The starting design is an 83-residue helical minibinder aimed at an unannotated protein, possibly a single domain of it, from an Acidimicrobiales bacterium. All structures here are predicted, and the effect of each mutation is inferred from the modelled interface rather than measured.

Target sequence: MARCVEIKAEVVSSDEREGGRRAILNYGHTLAHAIEIVGDYSLRHGEAVGVGLVYAAEVAARLGRIDAARVAQHRAVVSGYDLSTTVPVELATEDLIALFARDKKALDGVTFVLDGPNGVETVTGVAPEILRDAMEATR

Starting binder sequence: GEEEEAEAAREAAERAARNREAFQELAERVQEAKEKGADHEEREEALGEVKMEILILLLNNPSAEEKKEFQKLFKEAKRLLRQ

The binder's second helix lies along a largely nonpolar, helical face of the target. Binder M52 rests on target G46 and V49, binder I56 on target I24, Y27 and L53, and binder L59 on target H74 and V77. The target's Y81 is surrounded by the binder's L55, L58 and F74 and hydrogen-bonds to its Q71. Salt bridges join binder E25 to target R21 and binder E44 to target R44. Every mutation below is in the binder, and each round is compared with the working design, the best so far.

Round 1 combines M52N, I56M and L59T, and the modelled interaction gets weaker. No reliable pose emerges, so the new contacts are unknown. All three original side chains lie on nonpolar target surface, and replacing two with smaller, polar ones plausibly leaves it poorly covered. The starting design stays.

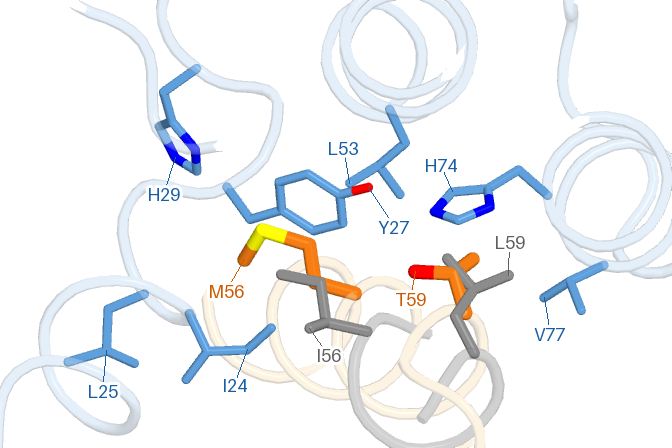
L59T and I56M near target I24, Y27, L53, H74 and V77, with old side chains in gray, new ones in orange and target residues in blue. In every panel, a dashed line is a polar contact in that particular model; the text follows the consensus of the predictions, so the two can differ.

Round 2 tries L58Y, L59R and N61E, which are predicted to be severely damaging and are dropped. The binder no longer docks convincingly. The two leucines had covered target Y81, H74 and V77. An arginine at 59 would bring a charge to that patch, close to the target's own R70, although any of the three mutations could contribute.

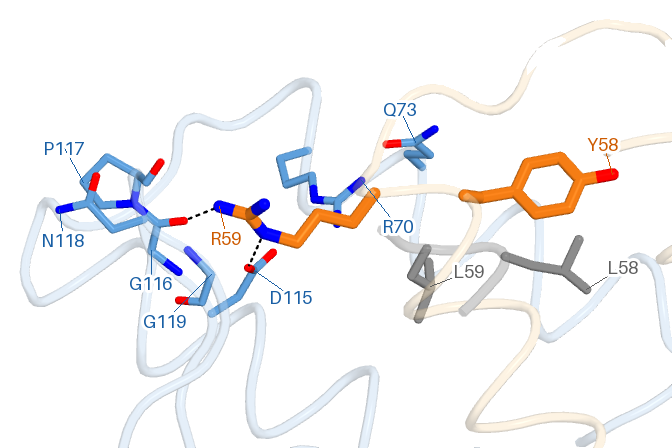
L59R and L58Y with target R70, Q73 and the stretch from D115 to G119.

In round 3, E44N is predicted to be harmless, with no gain that would justify keeping it. The salt bridge to target R44 disappears, and binder L55 loses touch with target Y81. Exposed ion pairs compete with water and are often worth little, which may be the case here.

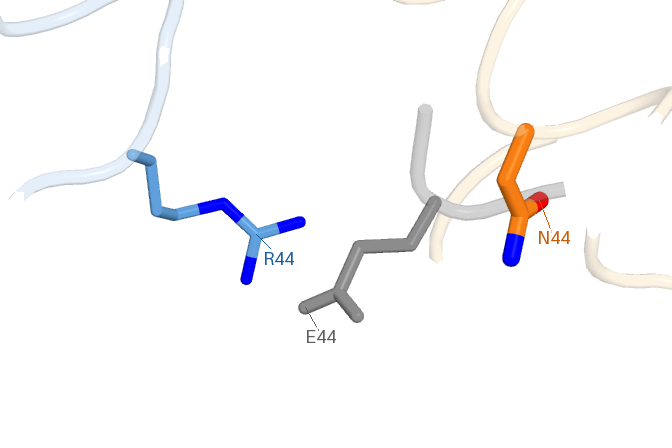
E44N beside target R44.

With I56L, N60A and Q71M in round 4, computed binding goes down, and the set is discarded. The pose becomes uncertain. Methionine cannot reproduce the hydrogen bond from binder Q71 to target Y81, and leucine changes the shape presented to target I24, Y27 and L53. Binder N60 had only grazed target R70, making it a less obvious suspect.

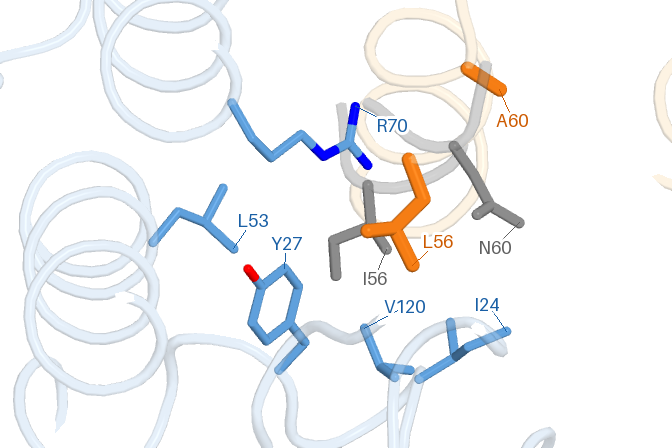
I56L and N60A among target I24, Y27, L53, R70 and V120.

Round 5 makes the single mutation L59I, which outperforms the starting design in silico. Isoleucine keeps the packing on target H74 and V77 and the backbone hydrogen bond to target R70, and it also reaches target L53. The pose adjusts, taking binder L55 off target Y81. Since isoleucine and leucine are isomers, the gain probably comes from shape, with a branch nearer the backbone fitting this hollow better. L59I enters the working design.

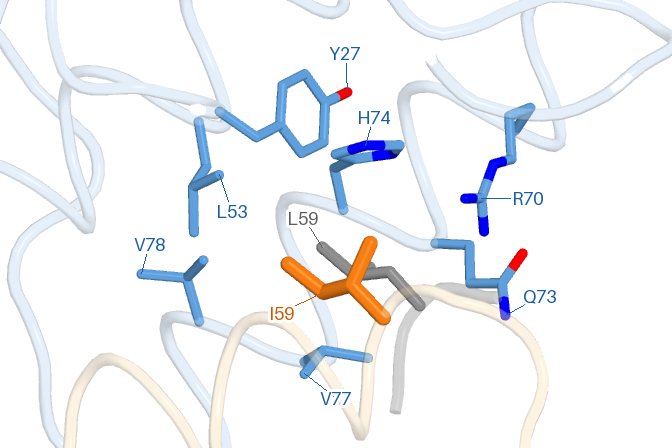
L59I with target Y27, L53, R70, H74 and V77.

The mutations of round 6, R18N, M52I and L55F, are predicted to be harmful and are left behind. No trustworthy pose remains to inspect. Binder R18 had no lasting target contact, while M52 lay on target V49 and L55 on target L53 and V78. A branched side chain at 52 or a ring at 55 may crowd these closely packed helices.

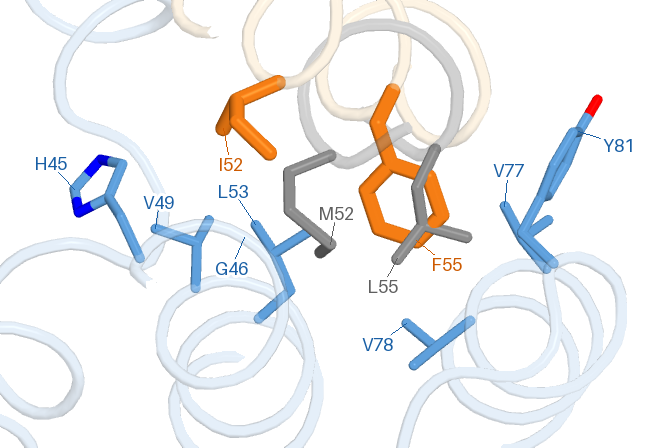
L55F and M52I facing target G46, V49, L53, V78 and Y81.

Round 7 brings M52G, F74L and R82A, and computed binding holds level, so the working design stands. Leucine at 74 still meets target Y81, and position 82 stays clear of the target. Glycine gives up most of the methionine's contact with target V49, but the binder shifts. Its G48 forms a backbone-to-backbone hydrogen bond with target G46, its E49 meets target H45, and its E21 pairs with target R21. A closer approach may repay the lost side chain.

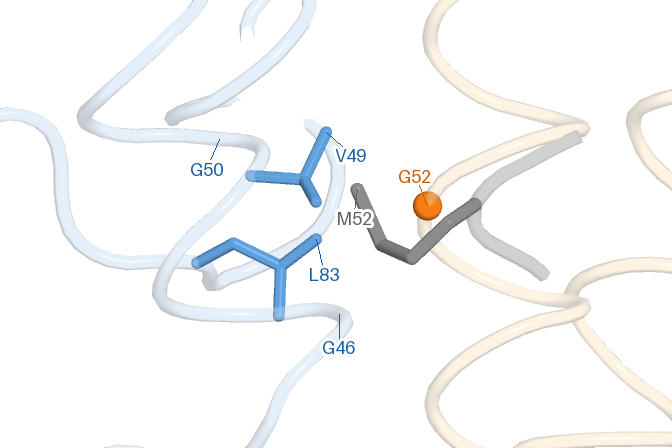
M52G opposite target G46, V49, G50 and L83.

In round 8, L55V, I56M and F74L underperform by a wide margin in silico and are not kept. The model finds no dependable placement. F74L was tolerated in the previous combination, which directs suspicion toward the neighboring positions 55 and 56. Valine may be too short to reach target L53 and V78, just as the packing of 56 on target I24 and L53 is also altered.

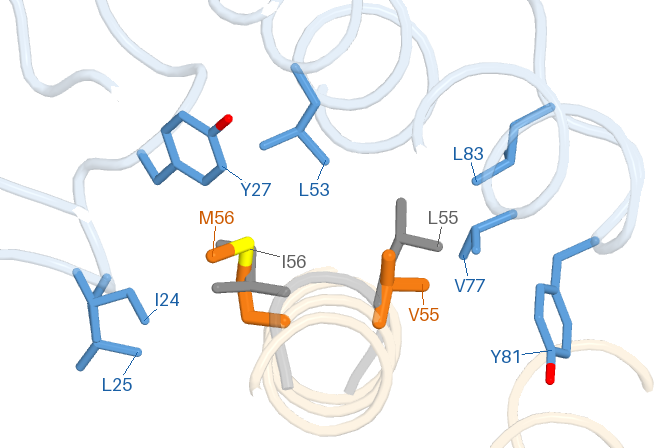
I56M and L55V laid onto the earlier design's pose, near target I24, Y27, L53, V77 and Y81.

Round 9 introduces L58M, F74L and K78R. The modelled interaction weakens, and the working design is unchanged. Leucine at 74 holds on to target Y81, but methionine at 58 only brushes it, and arginine at 78 loses the lysine's salt bridge to target D82. As the pose moves, binder Q71 lets go of target Y81 altogether. Binder L55 regains that tyrosine and binder N61 bonds to target R70, apparently too little to compensate.

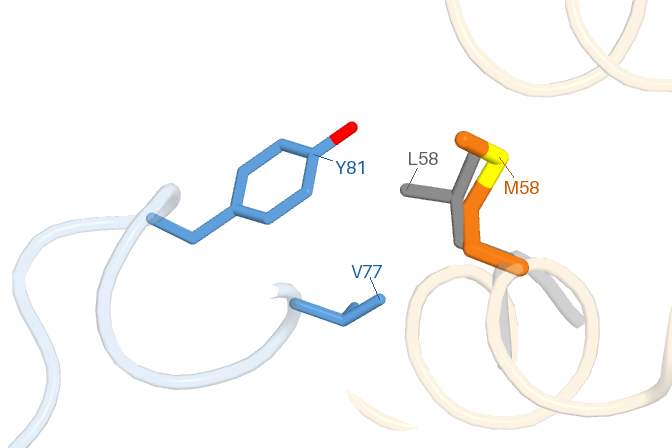
L58M next to target V77 and Y81.

I59H, alone in round 10, is predicted to be very harmful, so isoleucine stays. The variant has no credible pose. A flat, polar ring is probably a poor substitute for an aliphatic side chain nestled among target L53, H74 and V77. That reading also fits the earlier combinations carrying threonine or arginine here.

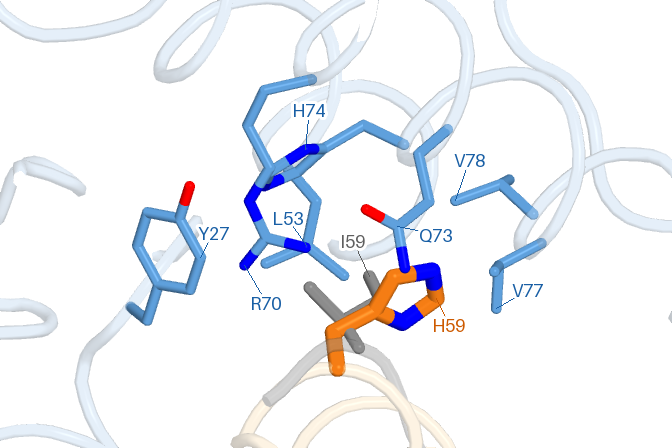
I59H laid onto the earlier design's pose, among target L53, R70, H74 and V77.

Round 11 tests E44Q, which leaves computed binding about where it was and is not adopted. In the working design the glutamate already lacks a steady partner, and glutamine finds none either. Elsewhere, binder I59 picks up target Y27 while binder Q71 loses its packing on target Y81. As in round 3, the charge at 44 looks dispensable.

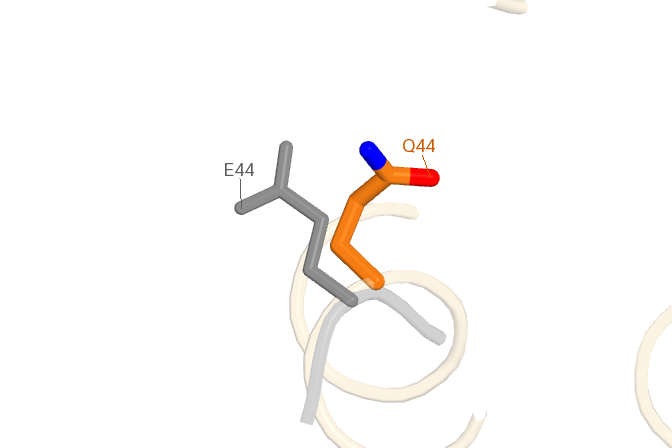
E44Q with the old binder laid onto the new pose and no target residue close enough to draw.

In round 12, N60H, Q71N and F74Y are predicted to be tolerated without improving on the working design, which stays. Histidine at 60 packs against target Y27 and hydrogen-bonds to target D115. The shorter asparagine at 71 keeps the hydrogen bond to target Y81 but not the packing, and tyrosine at 74 rests on that ring as phenylalanine did. The gains and losses may simply cancel.

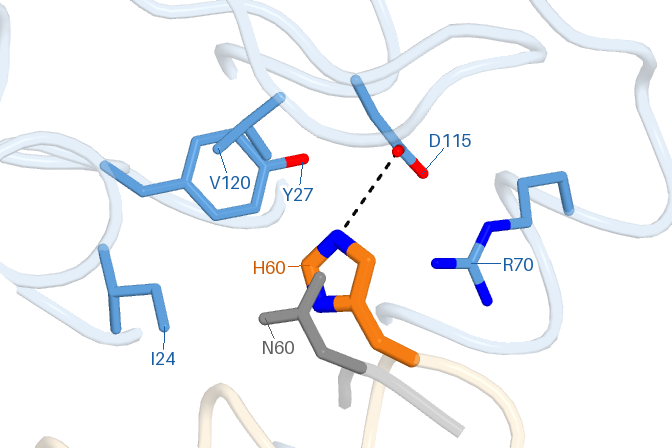
N60H with target I24, Y27, R70, D115 and V120.

Round 13 applies L55F, I56T and L58F, and computed binding falls steeply. The set is rejected, and no clear pose survives to explain it. Two rings replace leucines that fitted target L53, V78 and Y81, while threonine puts a hydroxyl where isoleucine met target I24 and L53. Crowding and lost nonpolar contact are both plausible causes.

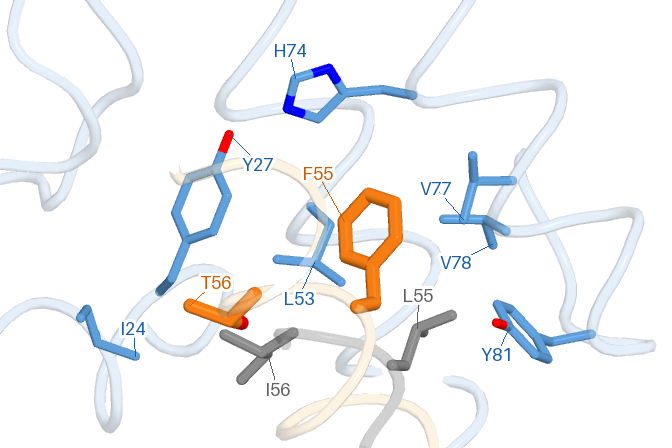
L55F and I56T near target I24, Y27, L53, V78 and Y81.

E49Q, in round 14, performs on a par with the working design in silico and is set aside. The pose moves, but neither glutamate nor glutamine holds a target contact. In this setting, removing the charge seems to change little.

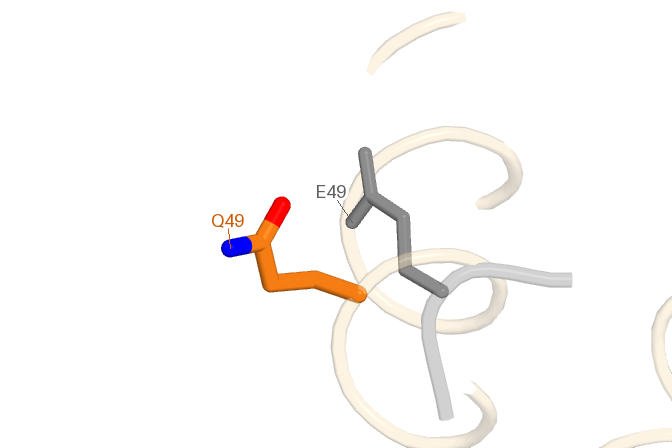
E49Q, with no target residue near enough to be drawn.

Round 15 makes the mutation Q71H, and the modelled interaction gets weaker, so glutamine remains. It had both packed on target Y81 and hydrogen-bonded to it, whereas the histidine variant has no settled pose. Histidine can form hydrogen bonds too, so the trouble may be geometric, with a rigid ring unable to place its polar atoms as glutamine or asparagine can.

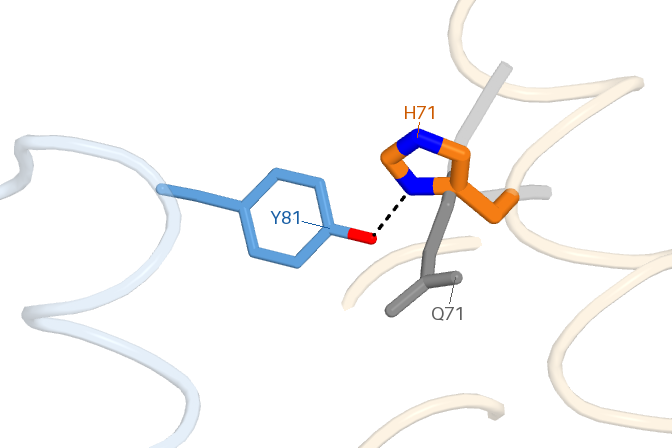
Q71H beside target Y81.

Round 16 combines M52G, N60D and Q71E, which are predicted to be advantageous. Glycine again sits lightly against target G46 and V49, and binder I56 now packs on that valine. Glutamate at 71 preserves both the hydrogen bond and the packing with target Y81. Aspartate at 60 only skims target I24 and R70, though its charge complements the arginine. The contacts do not single out a cause, and all three mutations join the working design.

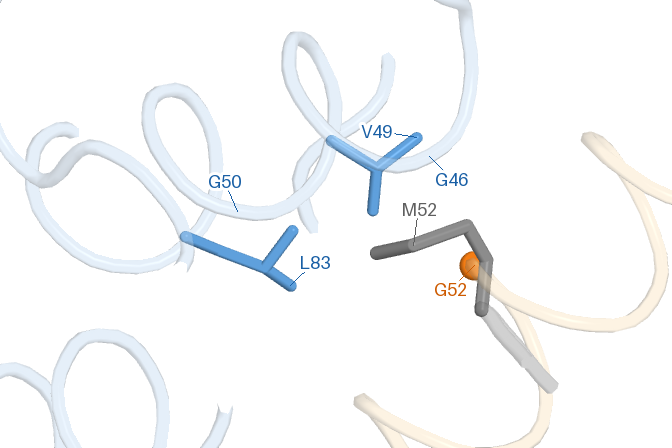
M52G across from target G46, V49, G50 and L83.

With E49Q, K51L and E53R in round 17, computed binding goes up. Position 49 leaves target H45 to pack on target L25 and hydrogen-bond to target N26. Arginine at 53 lays its long side chain across target I24 as well as L25, and leucine at 51, replacing an unengaged lysine, just reaches target G46, V49, L53 and L83.

The binder also shifts, so that its E44 meets target H45, its I56 trades target I24 for V120, and its I59 reaches target Q73, while its L55 leaves target V78 and L83. E49Q made no difference alone in round 14, so any benefit from it likely depends on the new surroundings. All three are carried forward.

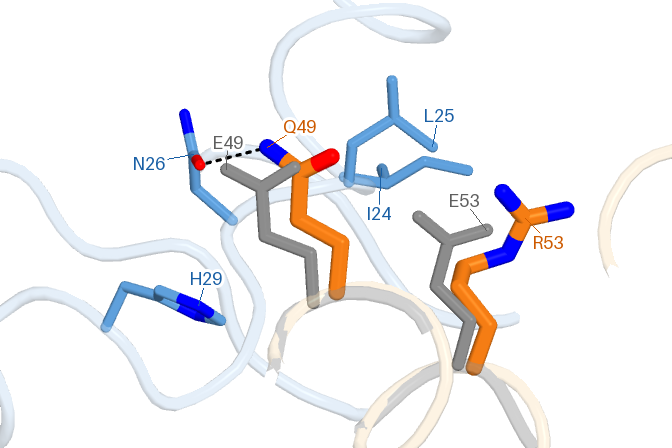
E49Q and E53R near target I24, L25, N26 and H29, with the old binder laid onto the new pose.

Round 18 tries I56M, F74L and R82A, a set predicted to be helpful. Each site actually loses something. Methionine keeps target Y27 but not V120, leucine keeps target Y81 but not V77 or L83, and alanine no longer makes the backbone hydrogen bond to target R44. However, binder L51 now packs on target G46 and L83, and binder L55 returns to that leucine, suggesting that the second helix seats better. I56M and F74L both belonged to the much weaker variant of round 8, so their effect seems to depend on their neighbors. The working design takes all three.

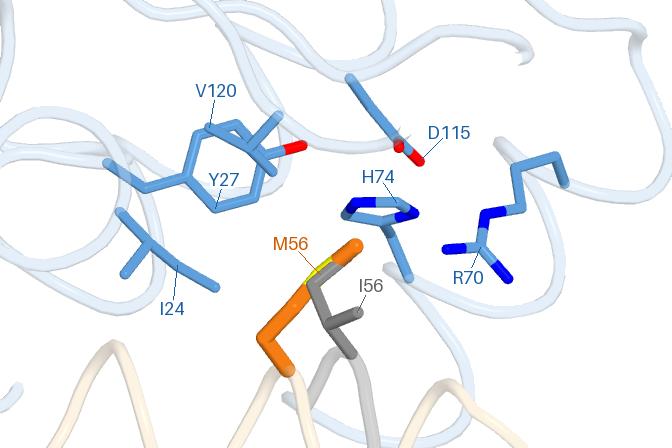
I56M with target I24, Y27, R70, H74, D115 and V120.

In round 19, E45S, N61E and E71F are predicted to be highly damaging and are not retained. Each removes a hydrogen bond. Serine falls short of target H33, glutamate at 61 merely grazes target Q73, and phenylalanine packs on target Y81 without being able to bond to it. Binder R29 also loses target L25, and binder I59 loses target Q73. The polar contacts around the nonpolar center appear to matter, though their individual shares cannot be separated.

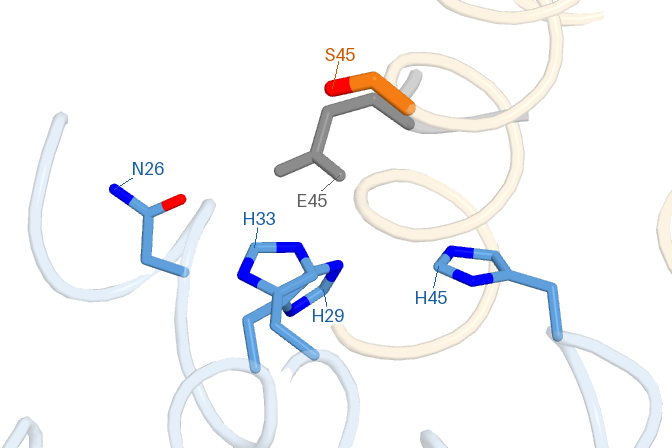
E45S near target N26, H29, H33 and H45.

The best design overall is the one from round 18, carrying E49Q, K51L, M52G, E53R, I56M, L59I, N60D, Q71E, F74L and R82A. Its modelled interface is confident, and it far outperforms the starting design in silico.

Final binder sequence: GEEEEAEAAREAAERAARNREAFQELAERVQEAKEKGADHEEREEALGQVLGRILMLLIDNPSAEEKKEFEKLLKEAKRLLAQ

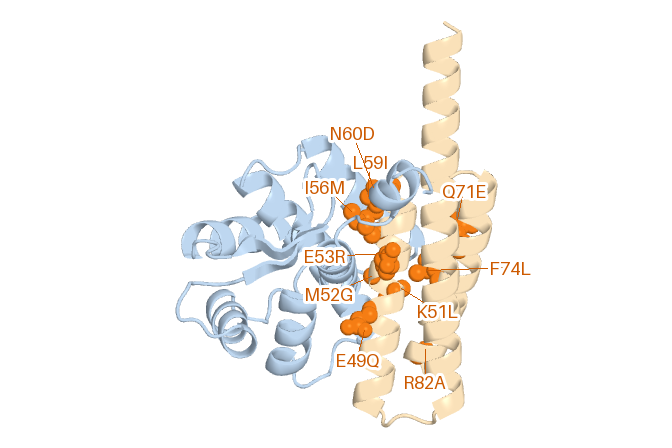
The final complex, with the target in pale blue, the binder in pale orange and side chains that differ from the start as orange spheres.

Against this target, the predictions favor a helix with a well-fitted aliphatic face. The clearest preference is for isoleucine at binder 59, against target H74 and V77. Leucines at binder 51 and 55 cover target G46, L53 and L83, while methionine or isoleucine at 56, depending on context, covers target Y27. Glycine suits binder 52 in this arrangement. Target Y81 is best served by leucine at binder 58, a hydrophobic residue at 74, and a flexible hydrogen-bonding partner such as glutamate or glutamine at 71.

Around that center, the favored design hydrogen-bonds its E45 to target H33, its Q49 to target N26 and its N61 to target Q73. Its D60 pairs with target R70, its E25 pairs with target R21, and its R53 lies on target I24. The charge at binder 44 mattered little where it was tested. The predictions argue against histidine at binder 59 or 71 and, less directly because these changes came in groups, against other polar residues at 59, aromatic rings at 55 or 58, smaller side chains at 55 or 56, and stripping away the surrounding hydrogen bonds.